Designing a minibinder for a ribbon-helix-helix domain-containing protein from Thalassobaculum

Target sequence: MQEADLNSDGKNRHRLRRNVTIGERRTSVSLEGHVWLGLSDVCQREAIDIDALCTEVDRRRVRSSMSSALRVFLLLYFRGLAEAIGNHHAAGRPDGAGHLAMALDVFSAGEQLREAA

Starting binder: MSKKEIYKEFKKEVFKYSSNPDFYKLLFGALKNNYGVDDILEYFKIFDKSMYKIIKKYKEKLS

A model of the two together, with the target as the first chain:
């Protein structure tokens, strides 16, 4: 179902623009199709909707564009699902998952460090 | 060298750090299309220098 909507423009083969609600504002975010699919996957795993996820990322964003912030967040999330990477950044990573919280915390820490640099 | 060949090398190097296909496919796509790569590099420089070096290497190979 998503494919028909994502291809309706026909001209944007790299990035797809979608409207999301961040807090109480609608905004437009442009991301490649596989990033949108990855964000949907996170939403299913974490039982939250896309607007809530984008809002949590935006609340922690400082310097990154929204598109870049979502991409970085998604990389951090999928890396956290892989066991090997989390062992060195697992200060505070308990058993029982928490992959969303960890990815948001790492993203937030990185935004703060980039701000201070 | 083709982007397919570069992807095979990339996958082999990243696999030691993450076998998650969603991770290395997403990362390679970002590098290939130069989407947000500077932000990605800054994040990995902070918390994973080994991955940072791999990402930087393949950014150069794909540029």
């Amino acid at each position: 179902m998503q494919e028909a909507d994502l291809n309706s423009d026909g001209k944007n083969r790299h990035r797809l623009r979608r409207n999301v609600t961040i807090g109480e504002r609608r905004t437009s975010v442009s991301l490649e199709g596989h990033v949108w699919l990855g964000l949907s996957d996170v939403c299913q795993r974490e039982a939250i909707d896309i607007d809530a996820l984008c809002t949590e990322v935006d609340r922690r964003r400082v310097r990154s564009s929204m598109s870049s912030a979502l991409r970085v967040f998604l990389l951090l999330y999928f890396r956290g699902l892989a066991e090997a990477i989390g062992n060195h950044h697992a200060a505070g990573r308990p058993d029982g998952a928490g992959h969303l919280a960890m990815a948001l915390d790492v993203f937030s820490a990185g935004e703060q460090l980039r701000e201070a640099a | 060298m083709s982007k397919k060949e570069i992807y095979k090398e990339f996958k082999k190097e990243v696999f030691k750090y993450s076998s998650n296909p969603d991770f290395y496919k997403l990362l390679f796509g970002a590098l290939k299309n130069n989407y947000g790569v500077d932000d990605i590099l800054e994040y990995f420089k902070i918390f994973d220098k080994s991955m940072y070096k791999i990402i930087k290497k393949y950014k150069e190979k794909l540029s």

All structures and binding outcomes here are computed predictions, not measurements.

Trial 1. Problem: Is a binder with Ser19 to Pro and Ala30 to Thr worth pursuing? Solution: Yes, it is predicted to bind better than the starting design and becomes the parent, the design on which further replacements are made. Loop position 19 has no steady target contact before or after. Position 30, in helix 2, trades a faint touch on target Arg71 for one on His34. Elsewhere, binder Phe44 gains target Leu75, while binder Asn20 and Tyr43 lose hydrogen bonds to the target backbone. Proline may stiffen the loop, but neither replacement can be credited alone.

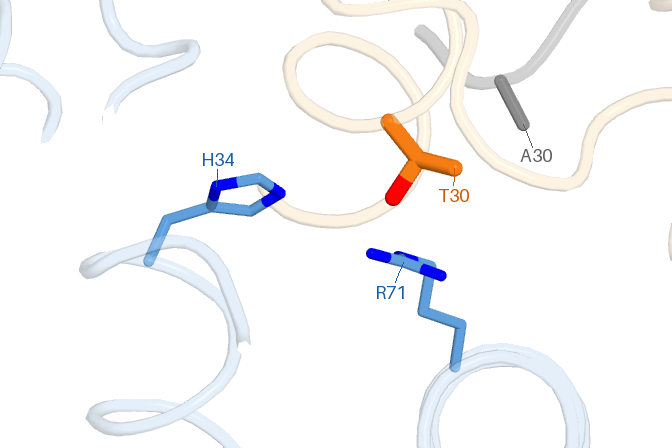
Ala30 to Thr near target His34 and Arg71, with the old side chain gray, the new one orange and target residues blue. The close-ups each come from a single predicted structure, whose polar contacts are dashed; the text follows the consensus of the predictions, so the two can differ.

Trial 2. Problem: If the parent acquires Tyr35 to Ala, which way does binding move? Solution: Downward, the prediction says, so the parent stays. From its loop, binder Tyr35 lies against target Arg13, Arg15, Glu32 and Arg71 and hydrogen-bonds to the Arg13 backbone. Alanine keeps only Glu32, and binder Phe44 loses target Leu75. An aromatic ring is a good partner for arginine, and a methyl group probably cannot stand in for it.

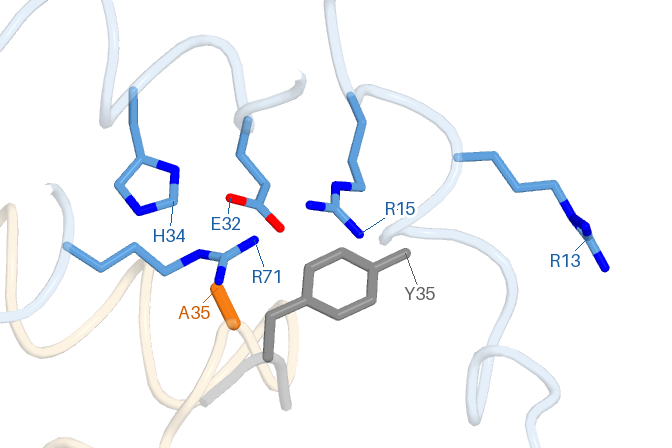
Tyr35 to Ala among target Arg13, Arg15, Glu32, His34 and Arg71.

Trial 3. Problem: Do Tyr35 to Leu and Ile46 to Val strengthen the binder's hold? Solution: No, predicted binding gets much weaker, and the pair is dropped. Leucine reaches target Arg15 and Arg71 but loses Glu32 and Arg13, including the hydrogen bond. In helix 3, the shorter valine only grazes target Leu113, where isoleucine sat snugly. Both replacements thin the interface, so either could be responsible.

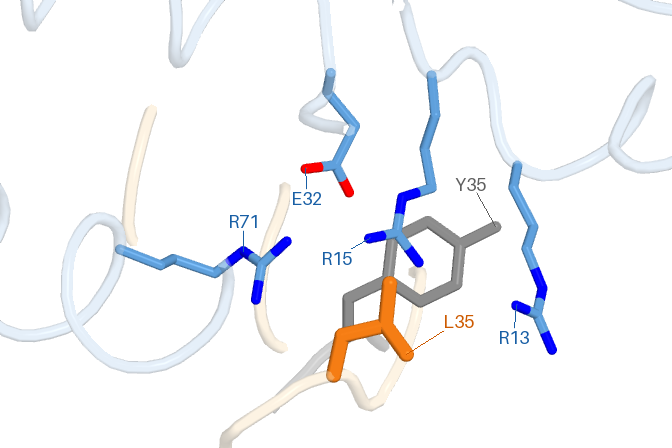
Tyr35 to Leu beside target Arg13, Arg15, Glu32 and Arg71.

Trial 4. Problem: Where does the Thr30 to Asp variant land relative to the parent? Solution: Below it in predicted binding, so threonine stays. Aspartate exchanges a light touch on target His34 for a salt bridge with Arg71. Binder Leu26 shifts from target Leu75 to Phe78, and binder Tyr43 regains a hydrogen bond to the backbone of target Phe107. The salt bridge may not repay the cost of stripping water from a charge beside a hydrophobic patch.

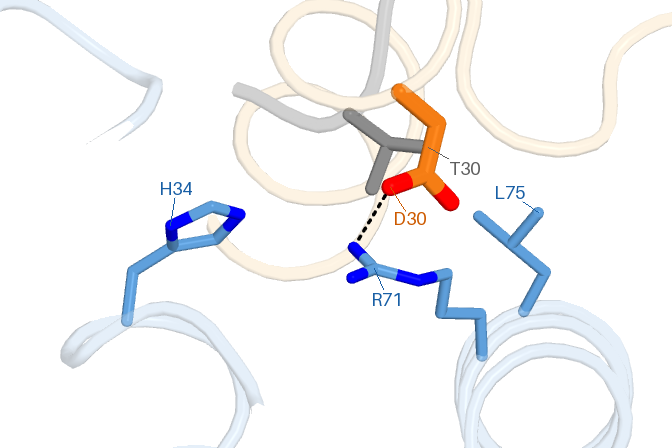
Thr30 to Asp near target His34, Arg71 and Leu75.

Trial 5. Problem: Is a variant with Phe23 to Leu and Asp48 to Glu worth pursuing? Solution: No, it is predicted to bind far worse and cannot be placed reliably on the target. In the parent, which is kept, Phe23 of helix 2 rests against target Leu75, Phe78 and Arg79, while loop residue Asp48 forms a salt bridge with that same arginine. Both replacements look conservative, yet a lost ring or a longer acid could each spoil the fit there.

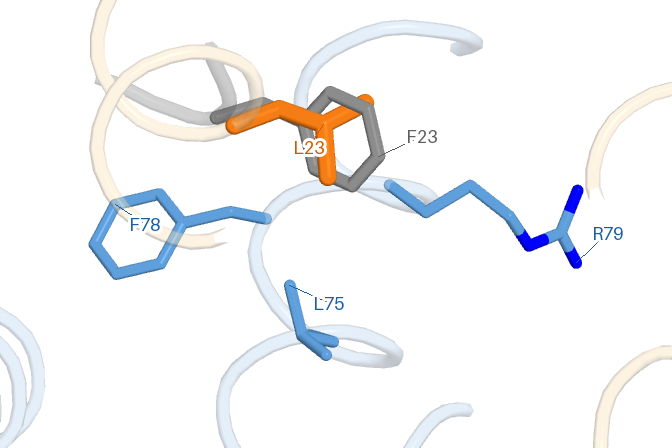
Phe23 to Leu with target Leu75, Phe78 and Arg79.

Trial 6. Problem: Suppose the parent takes on Tyr17 to Lys and Tyr43 to Gln: which way does binding go? Solution: Sharply downward in the model, so neither is kept. In helix 3, Tyr43 contacts target Val72, Phe107, Gly110, Glu111 and Arg114, with hydrogen bonds to Glu111. Glutamine retains Val72 and Gly110 and bonds to the Phe107 backbone. Position 17, in helix 1, skims target Arg79 either way, but lysine brings a like charge near it. The two effects cannot be separated.

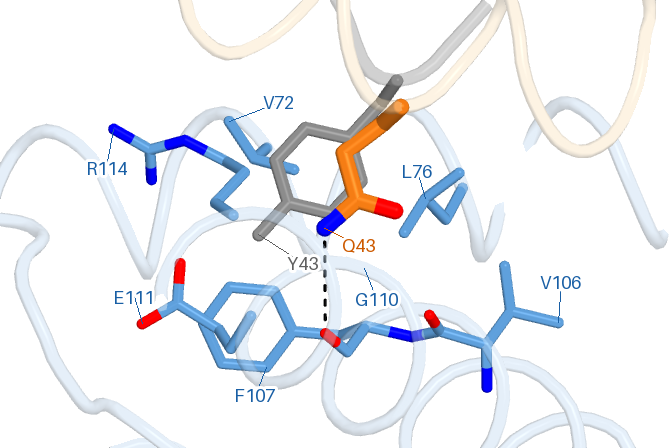
Tyr43 to Gln among target Val72, Phe107, Gly110, Glu111 and Arg114.

Trial 7. Problem: Do Leu26 to Lys and Phe44 to Leu tighten the hold on the target? Solution: No, computed binding falls steeply, no trustworthy complex emerges, and the parent stays. Its Leu26, in helix 2, nestles against target Leu74 and Leu75, and its Phe44, in helix 3, meets Leu75 and Arg79. A charge aimed at those leucines is a plausible culprit, although the lost ring may matter too.

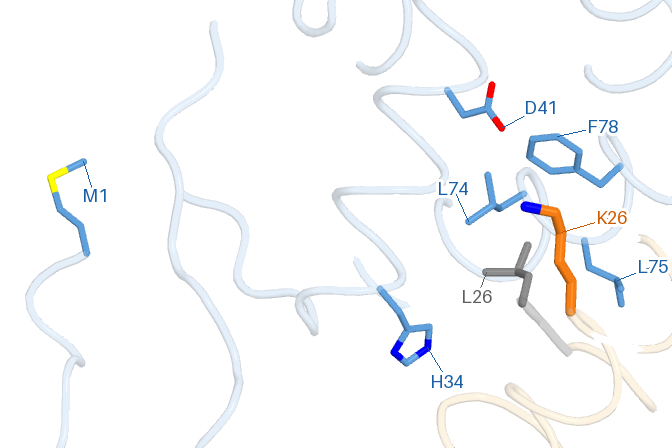
Leu26 to Lys near target His34, Asp41, Leu74, Leu75 and Phe78.

Trial 8. Problem: Where does Tyr43 to Thr leave the binder relative to the parent? Solution: Above it in predicted binding, and this variant becomes the new parent. Threonine gives up target Phe107, Gly110, Glu111 and Arg114, along with the hydrogen bonds to Glu111. It keeps Val72 and adds Leu76, while binder Asp39 settles against target Arg114. A compact, branched side chain may let helix 3 seat more comfortably on these hydrophobic residues. A long list of contacts need not mean a good fit.

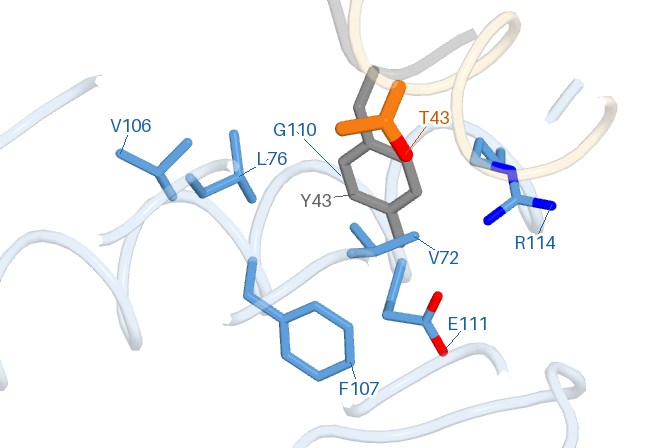
Tyr43 to Thr with target Val72, Leu76, Phe107, Gly110, Glu111 and Arg114.

Trial 9. Problem: Is the combination of Tyr17 to Leu and Thr30 to Asp worth pursuing? Solution: No, it is expected to bind far worse and is set aside. Leu17 brushes target Arg79, where this parent's tyrosine has no steady contact. Asp30 turns light contacts with target His34 and Arg71 into an Arg71 salt bridge, but also sits near the like-charged target Glu32. Binder Leu26 loses target Val35, and binder Phe44 loses target Arg79. Repulsion may contribute, though this pair isolates neither replacement.

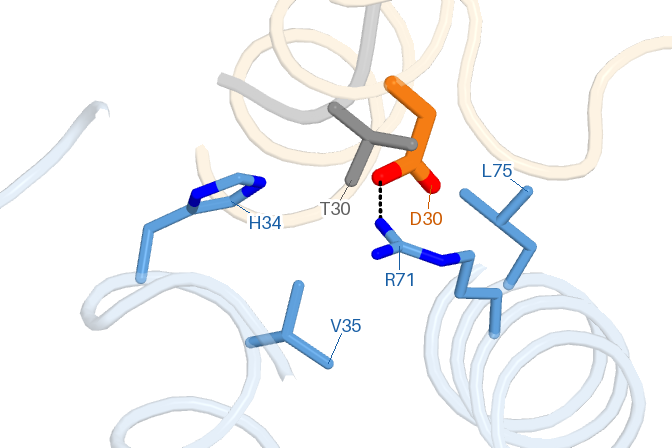
Thr30 to Asp beside target His34, Val35, Arg71 and Leu75.

Trial 10. Problem: If the present parent acquires only Thr30 to Asp, which way does binding move? Solution: Far downward, by prediction, so Thr30 remains. The salt bridge to target Arg71 forms again, and binder Tyr35 gains a hydrogen bond to target Glu32. However, binder Asp22 loses its salt bridge with target Arg45, and binder Phe44 loses target Arg79. Aspartate alone is enough for a large setback, perhaps because accommodating it disturbs the fit elsewhere.

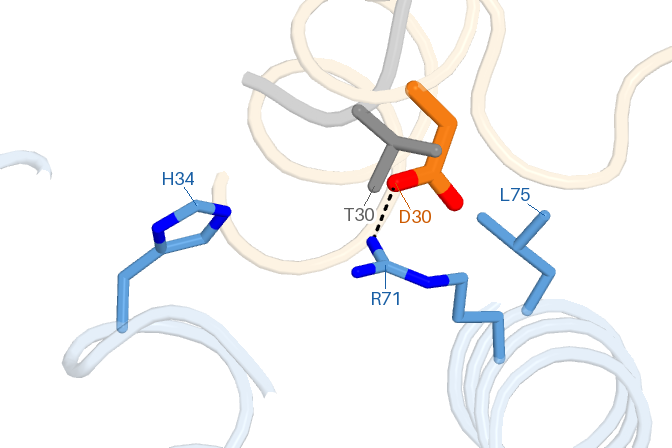
Thr30 to Asp with target His34, Arg71 and Leu75.

Trial 11. Problem: Do Thr30 to Asp and Gly36 to Asp strengthen binding? Solution: No, modelled binding is much weaker, the binder's placement is uncertain, and the parent is retained. Its loop residue Gly36 lightly touches target Ser68 and Arg71, while Thr30 skims His34 and Arg71. A side chain at 36 might crowd the loop, but Asp30 already does badly alone, so this says little about the glycine.

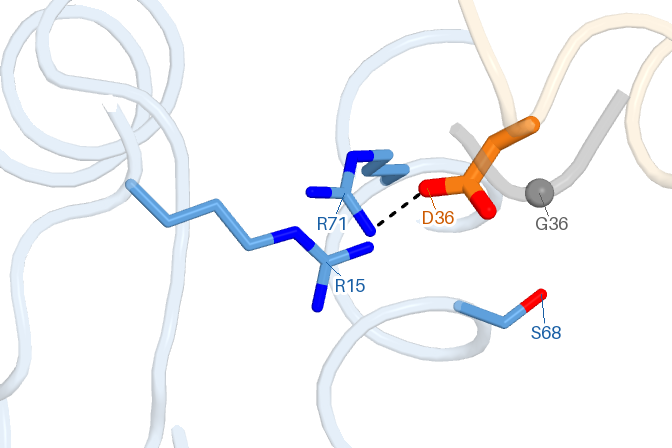
Gly36 to Asp near target Arg15, Ser68 and Arg71.

Trial 12. Problem: Where does a variant with Asp22 to Met and Ser50 to Pro land? Solution: About on par with the parent in predicted binding, so it is not adopted. In helix 2, methionine keeps the contact with target Phe78 and sheds both the Arg45 salt bridge and the like-charge encounter with Asp41, changes that may cancel. Position 50, in helix 4, has no steady target contact either way. Binder Asn33 gains a hydrogen bond to the backbone of target Asn12, and binder Phe44 swaps target Arg79 for Leu76.

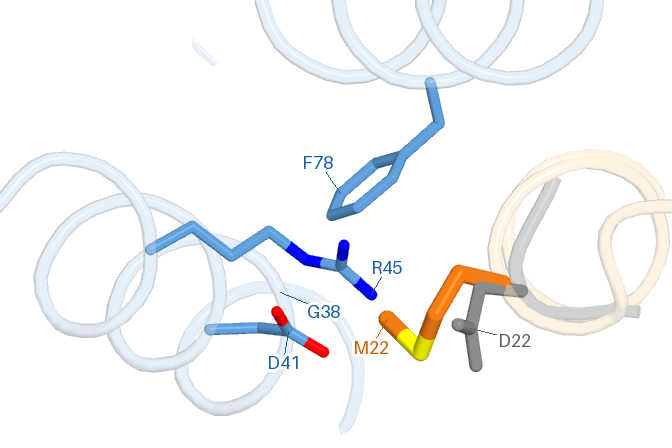
Asp22 to Met among target Gly38, Asp41, Arg45 and Phe78.

Trial 13. Problem: Is a variant carrying Phe23 to Met and Gly29 to Gln worth pursuing? Solution: No, it is predicted to bind far worse, with no dependable binding arrangement, and is discarded. Flexible methionine may fail to fill the space the ring occupies against target Leu75, Phe78 and Arg79. Glutamine also adds bulk to helix 2 where glycine just reaches target His34. As in trial 5, the second replacement leaves the case for Phe23 unsettled.

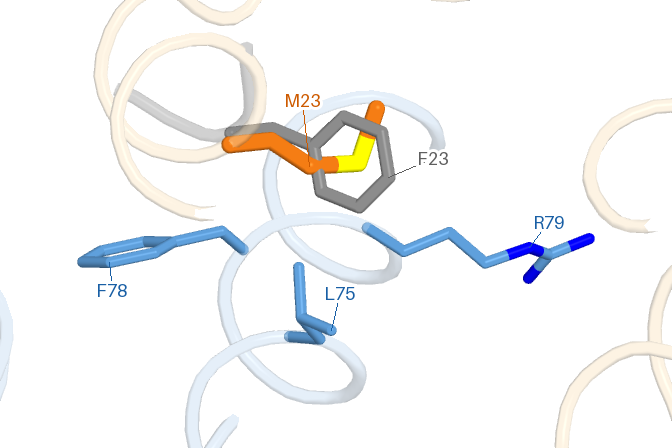
Phe23 to Met beside target Leu75, Phe78 and Arg79.

Trial 14. Problem: Were the parent to acquire Tyr17 to Leu and Tyr35 to Leu, which way would binding move? Solution: Downward, the model suggests, so the parent stands. Leu35 keeps target Arg15 and Arg71 but loses Glu32. Position 17 goes from no steady contact to a backbone hydrogen bond with target Arg79. Binder Asn33 also bonds to target Glu32, and binder Met51 meets target Arg79. These gains apparently do not make up for the missing ring.

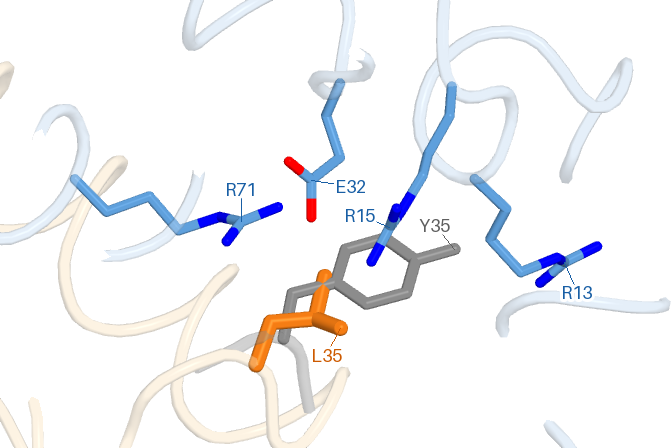
Tyr35 to Leu near target Arg13, Arg15, Glu32 and Arg71.

Trial 15. Problem: Do Asn20 to His and Asn33 to Lys improve the binder's grip? Solution: No, predicted binding weakens greatly, and both asparagines stay. Loop residue Asn20 only grazes target Phe78, Leu81 and Ala82, whereas histidine presses against Leu81 and Ala82. At 33, in helix 2, lysine keeps target Arg13 and adds Glu32, while binder Leu26 loses target Val35. Lysine beside an arginine could be unfavorable, but the contacts do not clearly explain so large a fall.

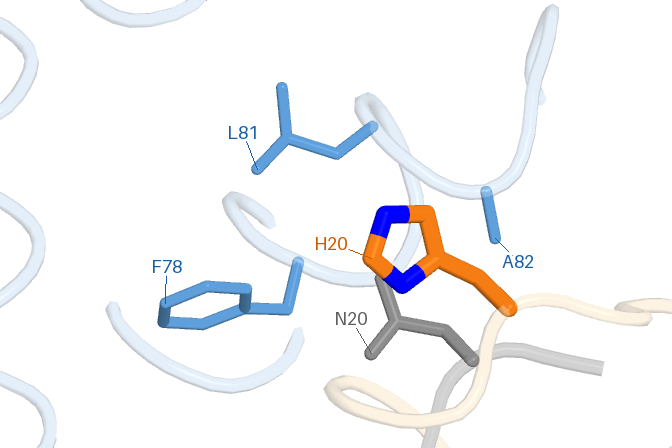
Asn20 to His with target Phe78, Leu81 and Ala82.

Trial 16. Problem: Where does Asp22 to Met alone land relative to the parent? Solution: Roughly level in computed binding, so Asp22 is retained. Methionine lies against target Gly38 and Phe78, with neither the attraction to Arg45 nor the repulsion from Asp41. With opposite charges so close together on the target, an acid and a neutral hydrophobic side chain seem to serve about equally well.

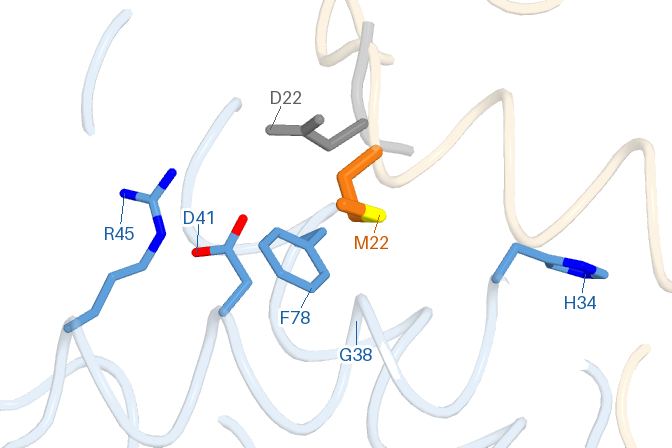
Asp22 to Met near target His34, Gly38, Asp41, Arg45 and Phe78.

Trial 17. Problem: Is Tyr35 to Leu worth pursuing by itself? Solution: No, it is predicted to bind far worse, and tyrosine stays. Leucine holds target Glu32 and Arg71 but loses Arg15. The lost partner differs from trial 14, yet leucine never spans all of tyrosine's neighbors. This charged patch seems to want a broad ring with a polar tip, which hydrophobic bulk does not supply.

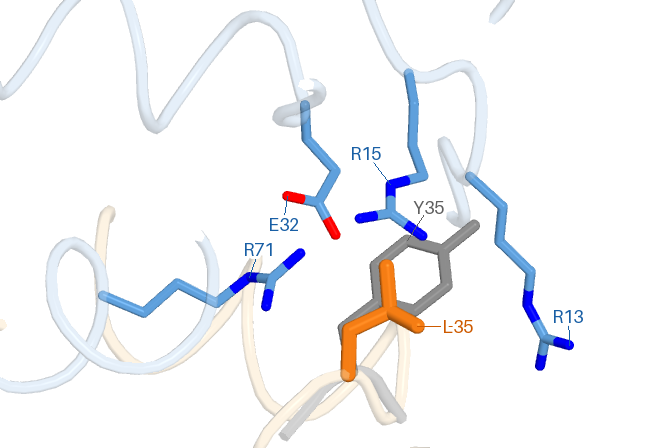
Tyr35 to Leu among target Arg13, Arg15, Glu32 and Arg71.

Trial 18. Problem: If the parent acquires Ser18 to Lys, which way does binding move? Solution: Steeply downward in the prediction, so serine is kept. This loop serine brushes target Arg79 and Ala82, whereas lysine makes no steady contact. Binder Tyr35 loses target Glu32 and binder Phe44 loses target Leu75, while binder Thr30 closes on target Arg71 and binder Asn33 bonds to target Glu32. A long, positive side chain near Arg79 may nudge the whole binder into a poorer position.

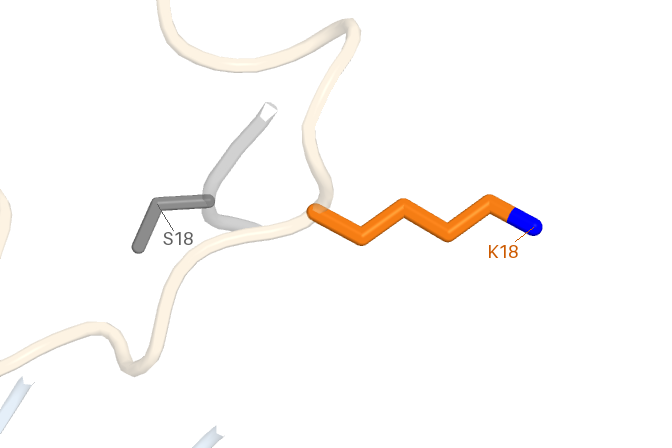
Ser18 to Lys, with the old binder laid onto the new pose and no target residue close enough to be drawn.

Trial 19. Problem: Do Tyr35 to Leu and Phe47 to Thr strengthen the hold on the target? Solution: No, predicted binding is far weaker, the complex cannot be modelled with confidence, and the parent stays. Its Tyr35 spans target Arg15, Glu32 and Arg71, and its Phe47, in helix 3, covers target Val106, Ala109 and Gly110. Threonine would probably leave that nonpolar surface partly bare, but Leu35 is already costly alone, so the share of position 47 is unknown.

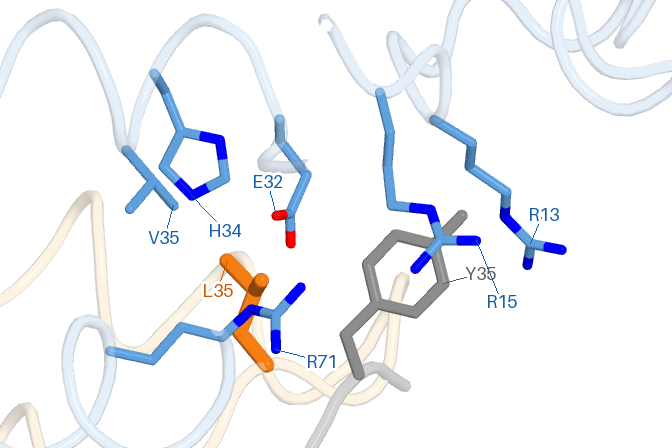
Tyr35 to Leu, with the variant laid onto the earlier design's pose, near target Arg13, Arg15, Glu32 and Arg71.

The best design overall comes from trial 8 and carries Ser19 to Pro, Ala30 to Thr and Tyr43 to Thr. It is predicted to bind far better than the starting design, with a confidently modelled interface.

Final binder: MSKKEIYKEFKKEVFKYSPNPDFYKLLFGTLKNNYGVDDILETFKIFDKSMYKIIKKYKEKLS

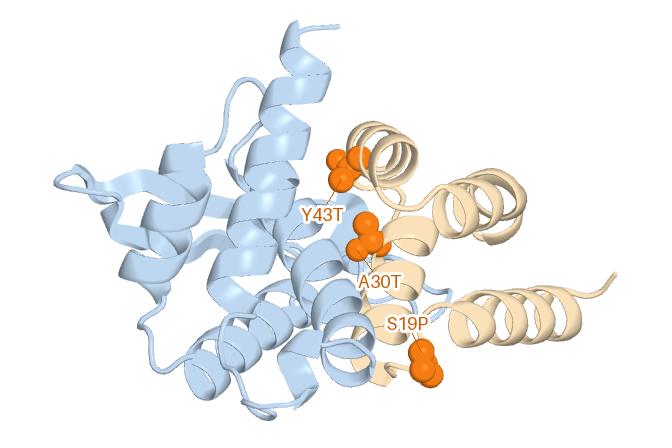
The whole final complex, with the target pale blue, the binder pale orange and the side chains that differ from the start as orange spheres.

The predictions favor a hydrophobic center, with binder Phe23, Leu26, Leu27, Ile40 and Phe44 gathered around target Leu75. Alongside it, binder Ile46 meets target Leu113, and binder Phe47 covers target Val106, Ala109 and Gly110. Variants that shrink or charge these side chains all fare badly in the models, though each carries a second replacement. Single replacements give firmer guidance: position 35 favors tyrosine against target Arg15, Glu32 and Arg71, and position 43 favors compact threonine over tyrosine against target Val72 and Leu76.

Around this center, the favored design pairs acids with arginines: binder Asp39 and Glu42 with target Arg114, and binder Asp48 with target Arg79, although their individual worth is untested. Position 22 accepts aspartate or methionine, and Pro19 and Thr30 are supported as a pair. The predictions argue against alanine or leucine at 35, lysine at 18, and aspartate at 30, even though that aspartate can form a salt bridge.